Scientist: The target is ribonuclease H from Oikopleura dioica: MPFVERYDRLWVDENDYLRDRRGWFICYTDGSCKGNHQRGIRFSGSGVHFGYRKEIIRPCHTYNPRVSTNQHAELKAALLAIRHAEKYNLDRLQIRTDSQFLIDMIPHRSYGGNMVSHLAEIVDEISYLMNYVDVEFVHVPAHRNENGNDRADYLAKRAADIHRERSLQ

The starting antibody Fv, numbered sequentially along each chain, is: VH: EVQLVESGGGLVQPGGSLRLSCAASGFSLSLYFMHWVRQAPGKGLEWVASILASQSITYYADSVKGRFTISADTSKNTAYLQMNSLRAEDTAVYYCARQVNRSLGYWGQGTLVTVSS VL: DIQMTQSPSSLSASVGDRVTITCRASQRVDGFSRLAWYQQKPGKAPKLLIYSGDSLASGVPSRFSGSRSGTDFTLTISSLQPEDFATYYCQQTNGNTPPTFGQGTKVEIK

A model of the two together, with the target as the first chain:
Amino acid sequence: MPFVERYDRLWVDENDYLRDRRGWFICYTDGSCKGNHQRGIRFSGSGVHFGYRKEIIRPCHTYNPRVSTNQHAELKAALLAIRHAEKYNLDRLQIRTDSQFLIDMIPHRSYGGNMVSHLAEIVDEISYLMNYVDVEFVHVPAHRNENGNDRADYLAKRAADIHRERSLQ
Amino acid sequence: EVQLVESGGGLVQPGGSLRLSCAASGFSLSLYFMHWVRQAPGKGLEWVASILASQSITYYADSVKGRFTISADTSKNTAYLQMNSLRAEDTAVYYCARQVNRSLGYWGQGTLVTVSS
Amino acid sequence: DIQMTQSPSSLSASVGDRVTITCRASQRVDGFSRLAWYQQKPGKAPKLLIYSGDSLASGVPSRFSGSRSGTDFTLTISSLQPEDFATYYCQQTNGNTPPTFGQGTKVEIK
Repeated sequence: MPFVERYDRLWVDENDYLRDRRGWFICYTDGSCKGNHQRGIRFSGSGVHFGYRKEIIRPCHTYNPRVSTNQHAELKAALLAIRHAEKYNLDRLQIRTDSQFLIDMIPHRSYGGNMVSHLAEIVDEISYLMNYVDVEFVHVPAHRNENGNDRADYLAKRAADIHRERSLQ
Repeated sequence: EVQLVESGGGLVQPGGSLRLSCAASGFSLSLYFMHWVRQAPGKGLEWVASILASQSITYYADSVKGRFTISADTSKNTAYLQMNSLRAEDTAVYYCARQVNRSLGYWGQGTLVTVSS
Repeated sequence: DIQMTQSPSSLSASVGDRVTITCRASQRVDGFSRLAWYQQKPGKAPKLLIYSGDSLASGVPSRFSGSRSGTDFTLTISSLQPEDFATYYCQQTNGNTPPTFGQGTKVEIK
């Protein structure tokens, strides 16, 4: 029995995706942001964990500290998860995150709330993709020794490190 | 909050035309599938048409193809149903609905269309 | 297009009864098949009860549940309450397939 959360029983399907008892595809997302000070540069990245053979590591596309932020990385991780689900026909996706920002902001923007334009673009694409994928967002507590959330955190931090390493050359 | 308000219903003679409006607030209408669903008096729900304006996608029920046109004006955040060549069997309450995931999570109050001599 | 057939067309039950409504698709649906259930009270717009076959919409009491087996989908009310007197509709939205509704099931309280 895979251990991903104390109260939740997940299994791994024939295509290496995590599933819950209802058959929903399960993924964990996280964002990471480092170096938010000197030279006016930030290093950030997004991580997605659908299972140990189904992971995404995505460094931020820019060093601009107005865009390369933890909030951007968290929203981007959710977008990457939903894009993956649409592409590979994962019809019911549960996104597990310790980000209260993500859980609050997607509904806020979807109901007409204001948001800076680059974040709004991400949430608008998420809303569009949710026409084709059933998505649930579930908050998981940080620091609960949950393997899936810990793995997404590692992937996001690795993405931020790759972002920084590219800047040094 | 999400709100949908239909308008434009009324009494019309067979062969006539009518345009229904669905004014949306609380979300960007073009990003979601919007649907028209009708209900004849004492009858069940019948899907009529759908639009995803951001991708220029429309669908129509066979019973209305060629007679009805669904459209949207994103600057007014409003969807429309143009109904031409109306028949008695088109008499119904017309609802506008917004898709949430793959289900109709938000509905307007409906607007009545009556087609009779 | 996929046709949805509900049964029964109406039923009468007492408060506290277990009520089961079945919706059947005309074709076997693949892994993209999804079913929703709606409740409609007289003079009101429909209200989403269940999405994705078995997930409760926000604010819907836990006495409502959904299940599926191939082309058969079931809505269950485990202990019927006076406020559950209504007409119930299933609907299938299967990816880009236009949505279709079942004919409806009227639930009357004895």

Colleague: Every structure and outcome here comes from prediction, and no affinity is measured.

Scientist: Tell me if heavy Leu52→Ile/Gln55→Asp compromises predicted binding.

Colleague: It doesn't; it strengthens it in the model. In CDR-H2, Ile52 keeps leucine's packing against target Tyr128 but loses Tyr132. Asp55 also rests on Tyr128 and adds a hydrogen bond to it, plausibly because a carboxylate suits a tyrosine hydroxyl. Light Ser55 gains a hydrogen bond to target Glu136. Neither mutation can take sole credit, and both enter the parent sequence.

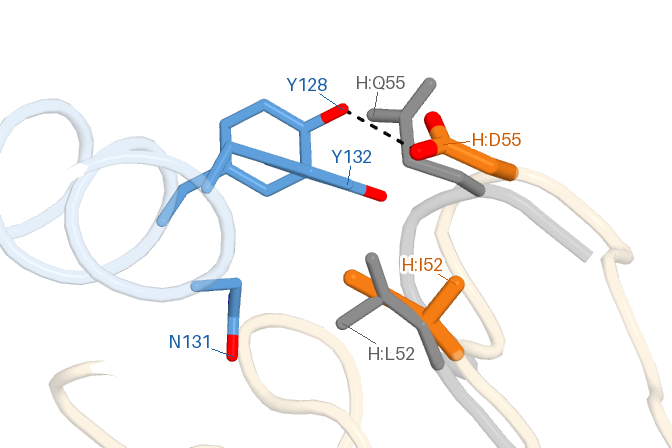
Heavy Leu52→Ile/Gln55→Asp near target Tyr128, Asn131 and Tyr132, with old side chains gray, new ones orange and target residues blue. Here and below, any dashes link polar atoms that lie close in one sampled model; the text counts only contacts that most of the models share.

Scientist: Would you be able to tell me whether heavy Tyr32→Arg damages the modelled interface?

Colleague: Yes, predicted binding suffers badly. Tyr32, in CDR-H1, lies against Ser127 on a target helix and hydrogen-bonds to it. With arginine, no reliable pose emerges. A flexible, charged chain may be a poor substitute for that flat ring.

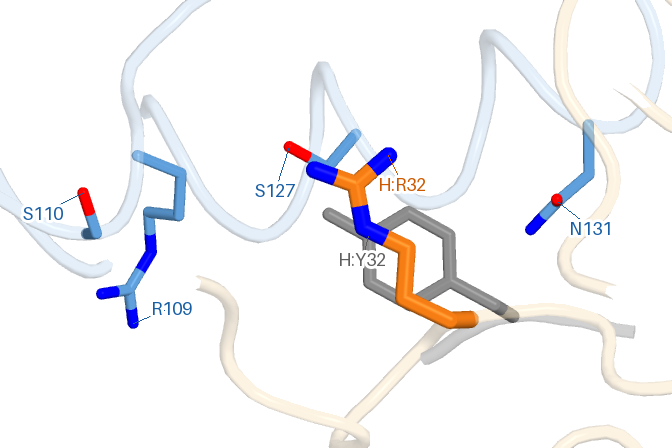
Heavy Tyr32→Arg with target Arg109, Ser110, Ser127 and Asn131.

Scientist: Evaluate heavy Tyr32→Phe/light Gly53→Val: better predicted binder, worse, or equivalent?

Colleague: Better, by prediction. Phe32 gives up the hydrogen bond but still covers target Ser127, suggesting that the ring matters more than the hydroxyl. Val53, in CDR-L2, grazes target Arg92, where glycine had no stable contact. Nearby, light Tyr51 gains a hydrogen bond to the target's Val135 backbone, while light Asp54 packs against target Arg22 and hydrogen-bonds to Trp24. Either mutation could be responsible, and both carry forward.

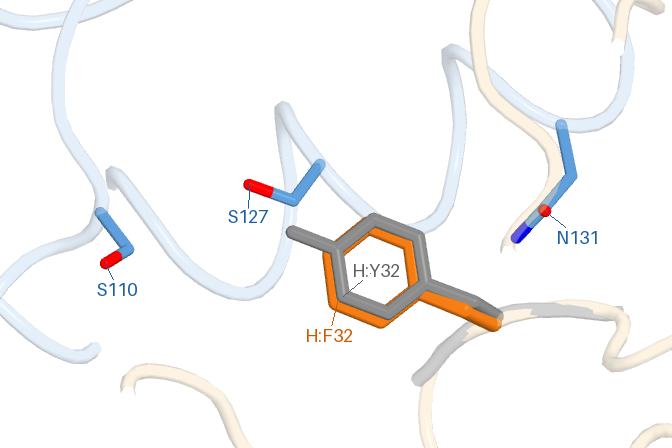
Heavy Tyr32→Phe with target Ser110, Ser127 and Asn131.

Scientist: True or false: heavy Ser28→Lys/Asn101→Ile strengthens predicted binding.

Colleague: False; it gets much weaker in the model. Ser28, in CDR-H1, only brushes target Tyr111, whereas Lys28 forms a salt bridge with Asp124. But Asn101, in CDR-H3, packs against target Asp134 and hydrogen-bonds to the backbone of Met130 and Val135. Isoleucine keeps only faint contacts, and light Tyr51 and Ser52 lose their hydrogen bonds to the same target strand. I suspect the missing amide, though the mutations aren't separated.

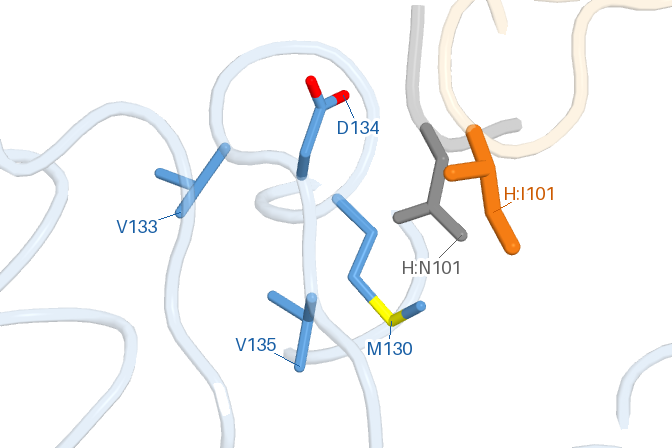
Heavy Asn101→Ile with target Met130, Val133, Asp134 and Val135.

Scientist: Label heavy Phe32→Trp/Asn101→Ser as a predicted gain, loss, or neutral.

Colleague: A large predicted loss, with no dependable pose. Tryptophan may be too bulky where phenylalanine meets target Ser127, and serine may be too short to reach the Val135 backbone. Either could account for it.

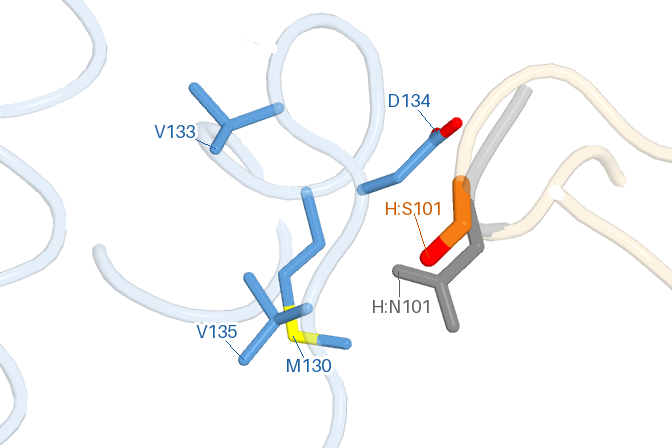
Heavy Asn101→Ser, overlaid on the parent's pose, with target Met130, Val133, Asp134 and Val135.

Scientist: Tell me if heavy Gly26→Lys compromises predicted binding.

Colleague: No, the model says it strengthens it. Gly26, in CDR-H1, only skims target Ser110 and Tyr111, while Lys26 makes a backbone-to-backbone hydrogen bond with Gly112. Glycine makes that bond in the starting design too, so lysine may simply steady the loop. It joins the parent sequence.

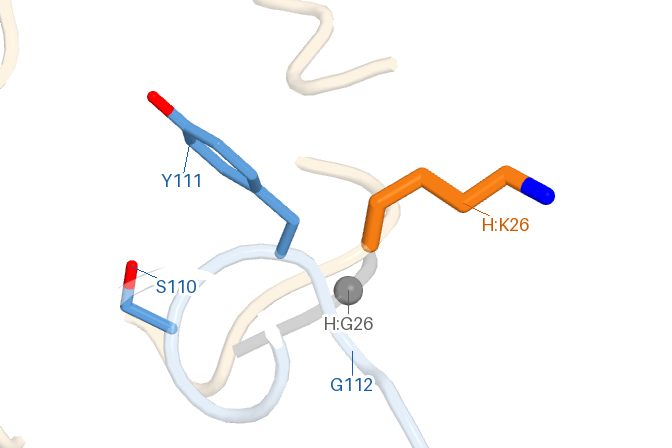
Heavy Gly26→Lys with target Ser110, Tyr111 and Gly112.

Scientist: Can you tell me whether heavy Leu31→Val damages the modelled interface?

Colleague: Yes, binding likely suffers severely. Leu31, in CDR-H1, packs against target Asp124 while its backbone hydrogen-bonds to Asn131. With valine, the complex has no trustworthy pose. Being shorter and branched nearer the backbone, it may miss Asp124 or distort the loop.

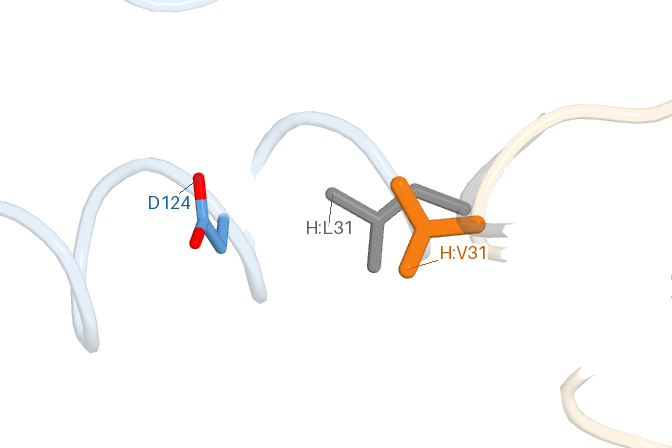
Heavy Leu31→Val, overlaid on the parent's pose, with target Asp124.

Scientist: Evaluate heavy Asn101→Gly/light Asp30→Tyr: better, worse, or equivalent in the prediction?

Colleague: A much worse predicted binder, with no settled pose. Glycine removes the side chain that meets target Asp134 and Val135. Asp30, in CDR-L1, has no lasting target contact, so position 101 is the likelier cause, though this step can't establish that.

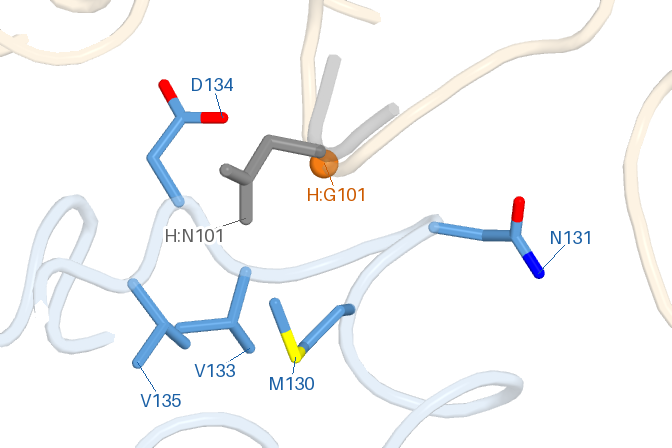
Heavy Asn101→Gly, overlaid on the parent's pose, with target Met130, Asn131, Val133, Asp134 and Val135.

Scientist: True or false: heavy Ser28→Thr/Leu31→Val improves predicted binding.

Colleague: False; it is predicted to be far weaker, and can't be docked with confidence. Ser28 has no stable target contact in this parent sequence. Val31 alone is enough for such a loss, and threonine doesn't rescue it.

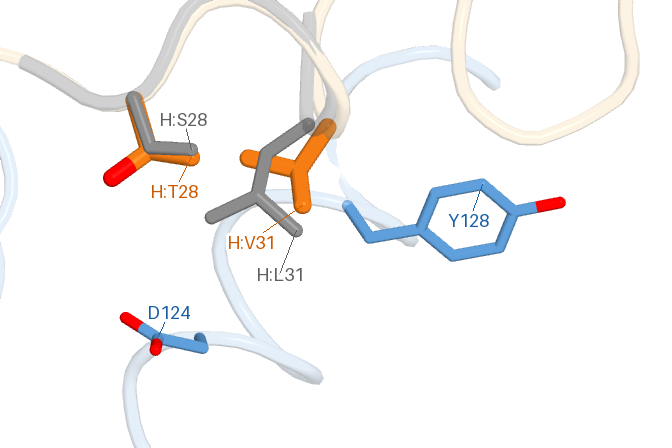
Heavy Ser28→Thr/Leu31→Val, overlaid on the parent's pose, with target Asp124 and Tyr128.

Scientist: Label heavy Ser28→Thr by itself as a predicted gain, loss, or neutral.

Colleague: A predicted loss. Neither residue holds a contact with the target. Elsewhere, heavy Asn101 gains a backbone hydrogen bond with target Met130, and heavy Arg102 loses one to Asp134. The contacts don't clearly explain the decline.

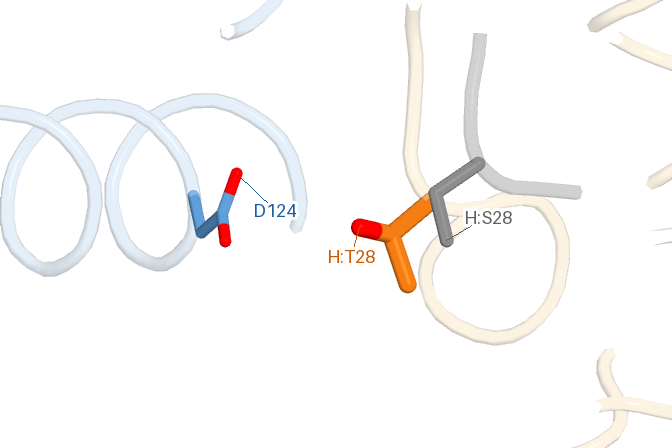
Heavy Ser28→Thr with target Asp124.

Scientist: Tell me if heavy Lys26→Gly/Ser28→Thr compromises predicted binding.

Colleague: Yes, it is compromised in the model. Restoring glycine trades the backbone bond with target Gly112 for a glancing contact with Ser110. Thr28 just brushes target Tyr111, and the CDR-H3 bonds swap as in the previous step. Threonine is already unfavorable alone, so glycine's share is unclear.

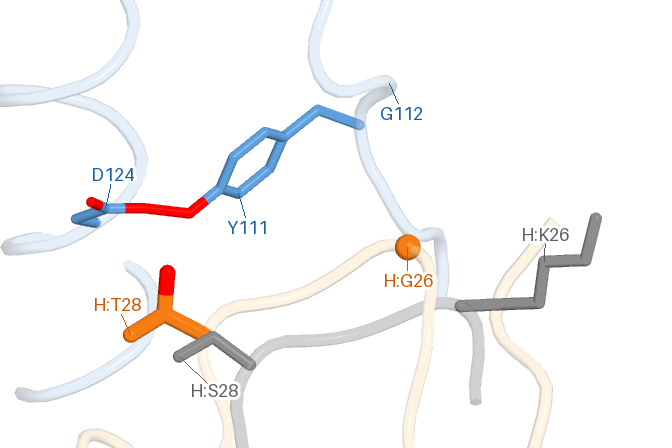
Heavy Lys26→Gly/Ser28→Thr with target Tyr111, Gly112 and Asp124.

Scientist: Would you be able to tell me whether heavy Asn101→Gly alone damages the modelled interface?

Colleague: Yes, binding likely suffers greatly. The hydrogen bond to target Val135 disappears, leaving only faint contacts, and the pose shifts. Heavy Asp55 loses a hydrogen bond to target Tyr132, heavy Arg102 its packing against Asp134, and light Ser55 its packing against Trp24. Asparagine appears to hold both chains in position, which would fit the isoleucine and serine variants too.

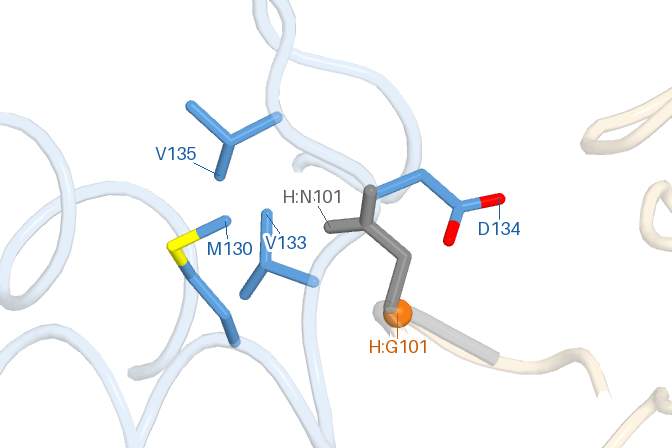
Heavy Asn101→Gly with target Met130, Val133, Asp134 and Val135.

Scientist: Evaluate heavy Asn101→Gly/light Thr93→Val: better predicted binder, worse, or equivalent?

Colleague: Far worse by prediction, without a credible pose. Thr93, in CDR-L3, makes no consistent target contact, and valine there doesn't make up for losing asparagine's hold on target Asp134 and Val135.

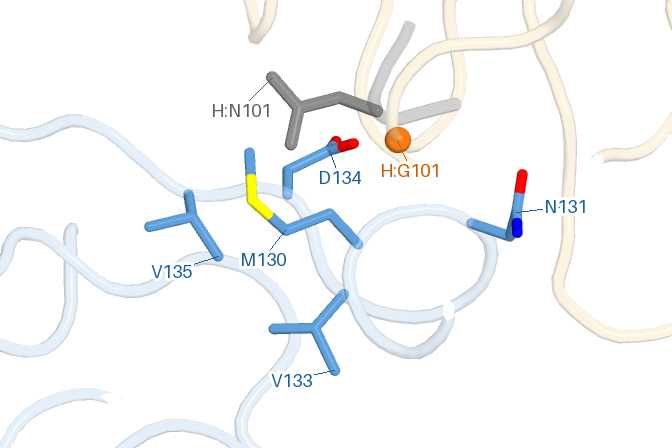
Heavy Asn101→Gly, overlaid on the parent's pose, with target Met130, Asn131, Val133, Asp134 and Val135.

Scientist: True or false: heavy Leu31→Val/light Asp30→Tyr strengthens predicted binding.

Colleague: False; modelled binding gets much weaker, and the pose is unresolved. Losing leucine's fit against target Asp124 probably suffices. Tyr30 appears only alongside mutations that are damaging alone, so its own effect is unknown.

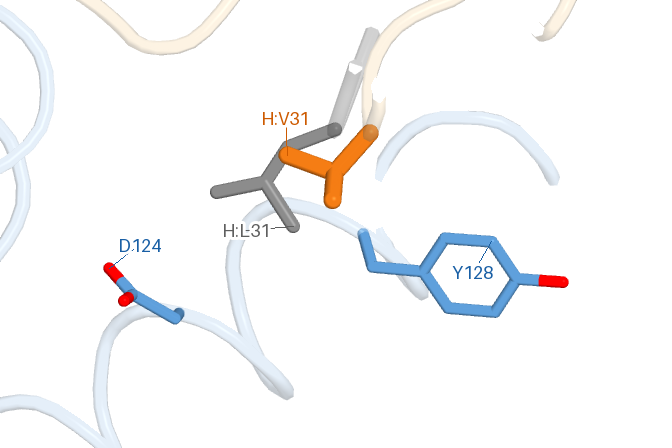
Heavy Leu31→Val, overlaid on the parent's pose, with target Asp124 and Tyr128.

Scientist: Label light Asp54→Trp as a predicted gain, loss, or neutral.

Colleague: A large predicted loss. Asp54, in CDR-L2, forms salt bridges with target Arg22 and Arg92 and hydrogen-bonds to Trp24. Tryptophan yields no convincing pose, presumably because a bulky neutral ring can't replace a compact negative charge between two arginines.

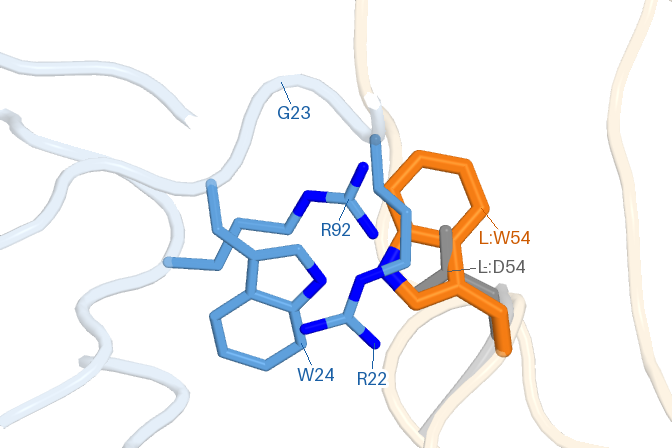
Light Asp54→Trp, overlaid on the parent's pose, with target Arg22, Gly23, Trp24 and Arg92.

Scientist: Which design comes out best?

Colleague: The one carrying heavy Gly26→Lys/Tyr32→Phe/Leu52→Ile/Gln55→Asp and light Gly53→Val. It is predicted to bind far better than the start, with moderate confidence in its interface.

Its sequence is: VH: EVQLVESGGGLVQPGGSLRLSCAASKFSLSLFFMHWVRQAPGKGLEWVASIIASDSITYYADSVKGRFTISADTSKNTAYLQMNSLRAEDTAVYYCARQVNRSLGYWGQGTLVTVSS VL: DIQMTQSPSSLSASVGDRVTITCRASQRVDGFSRLAWYQQKPGKAPKLLIYSVDSLASGVPSRFSGSRSGTDFTLTISSLQPEDFATYYCQQTNGNTPPTFGQGTKVEIK

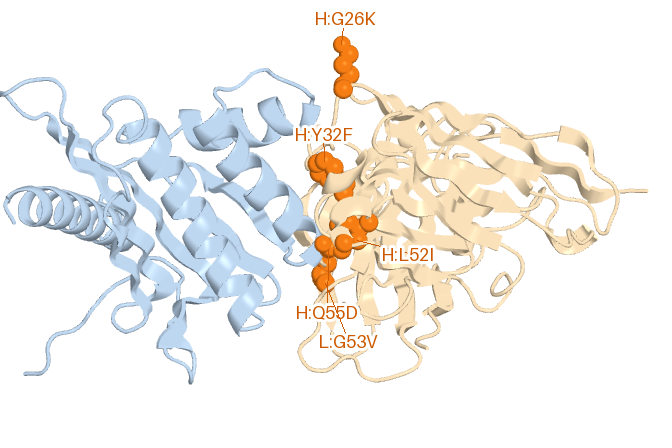
The final complex, with the target pale blue, the binder pale orange and side chains that differ from the start as orange spheres.

Scientist: What does this target want from a binder?

Colleague: Along the target helix from Asp124 to Tyr132, the predictions favor leucine at heavy 31 and a six-membered aromatic ring at heavy 32, with heavy Phe33 against Asn131 and Tyr132. Heavy Ile52 and Asp55, as a pair, suit target Tyr128. Lysine is preferred to glycine at heavy 26, apparently through a backbone contact.

On the target's strands, they favor the amide of heavy Asn101 beside Asp134 and Val135, and the negative charge of light Asp54 between target Arg22 and Arg92.

They disfavor valine at heavy 31, arginine at heavy 32, threonine at heavy 28, glycine at heavy 101 and tryptophan at light 54. Isoleucine or serine at heavy 101 and tryptophan at heavy 32 are also suspect, though they appear only in combinations.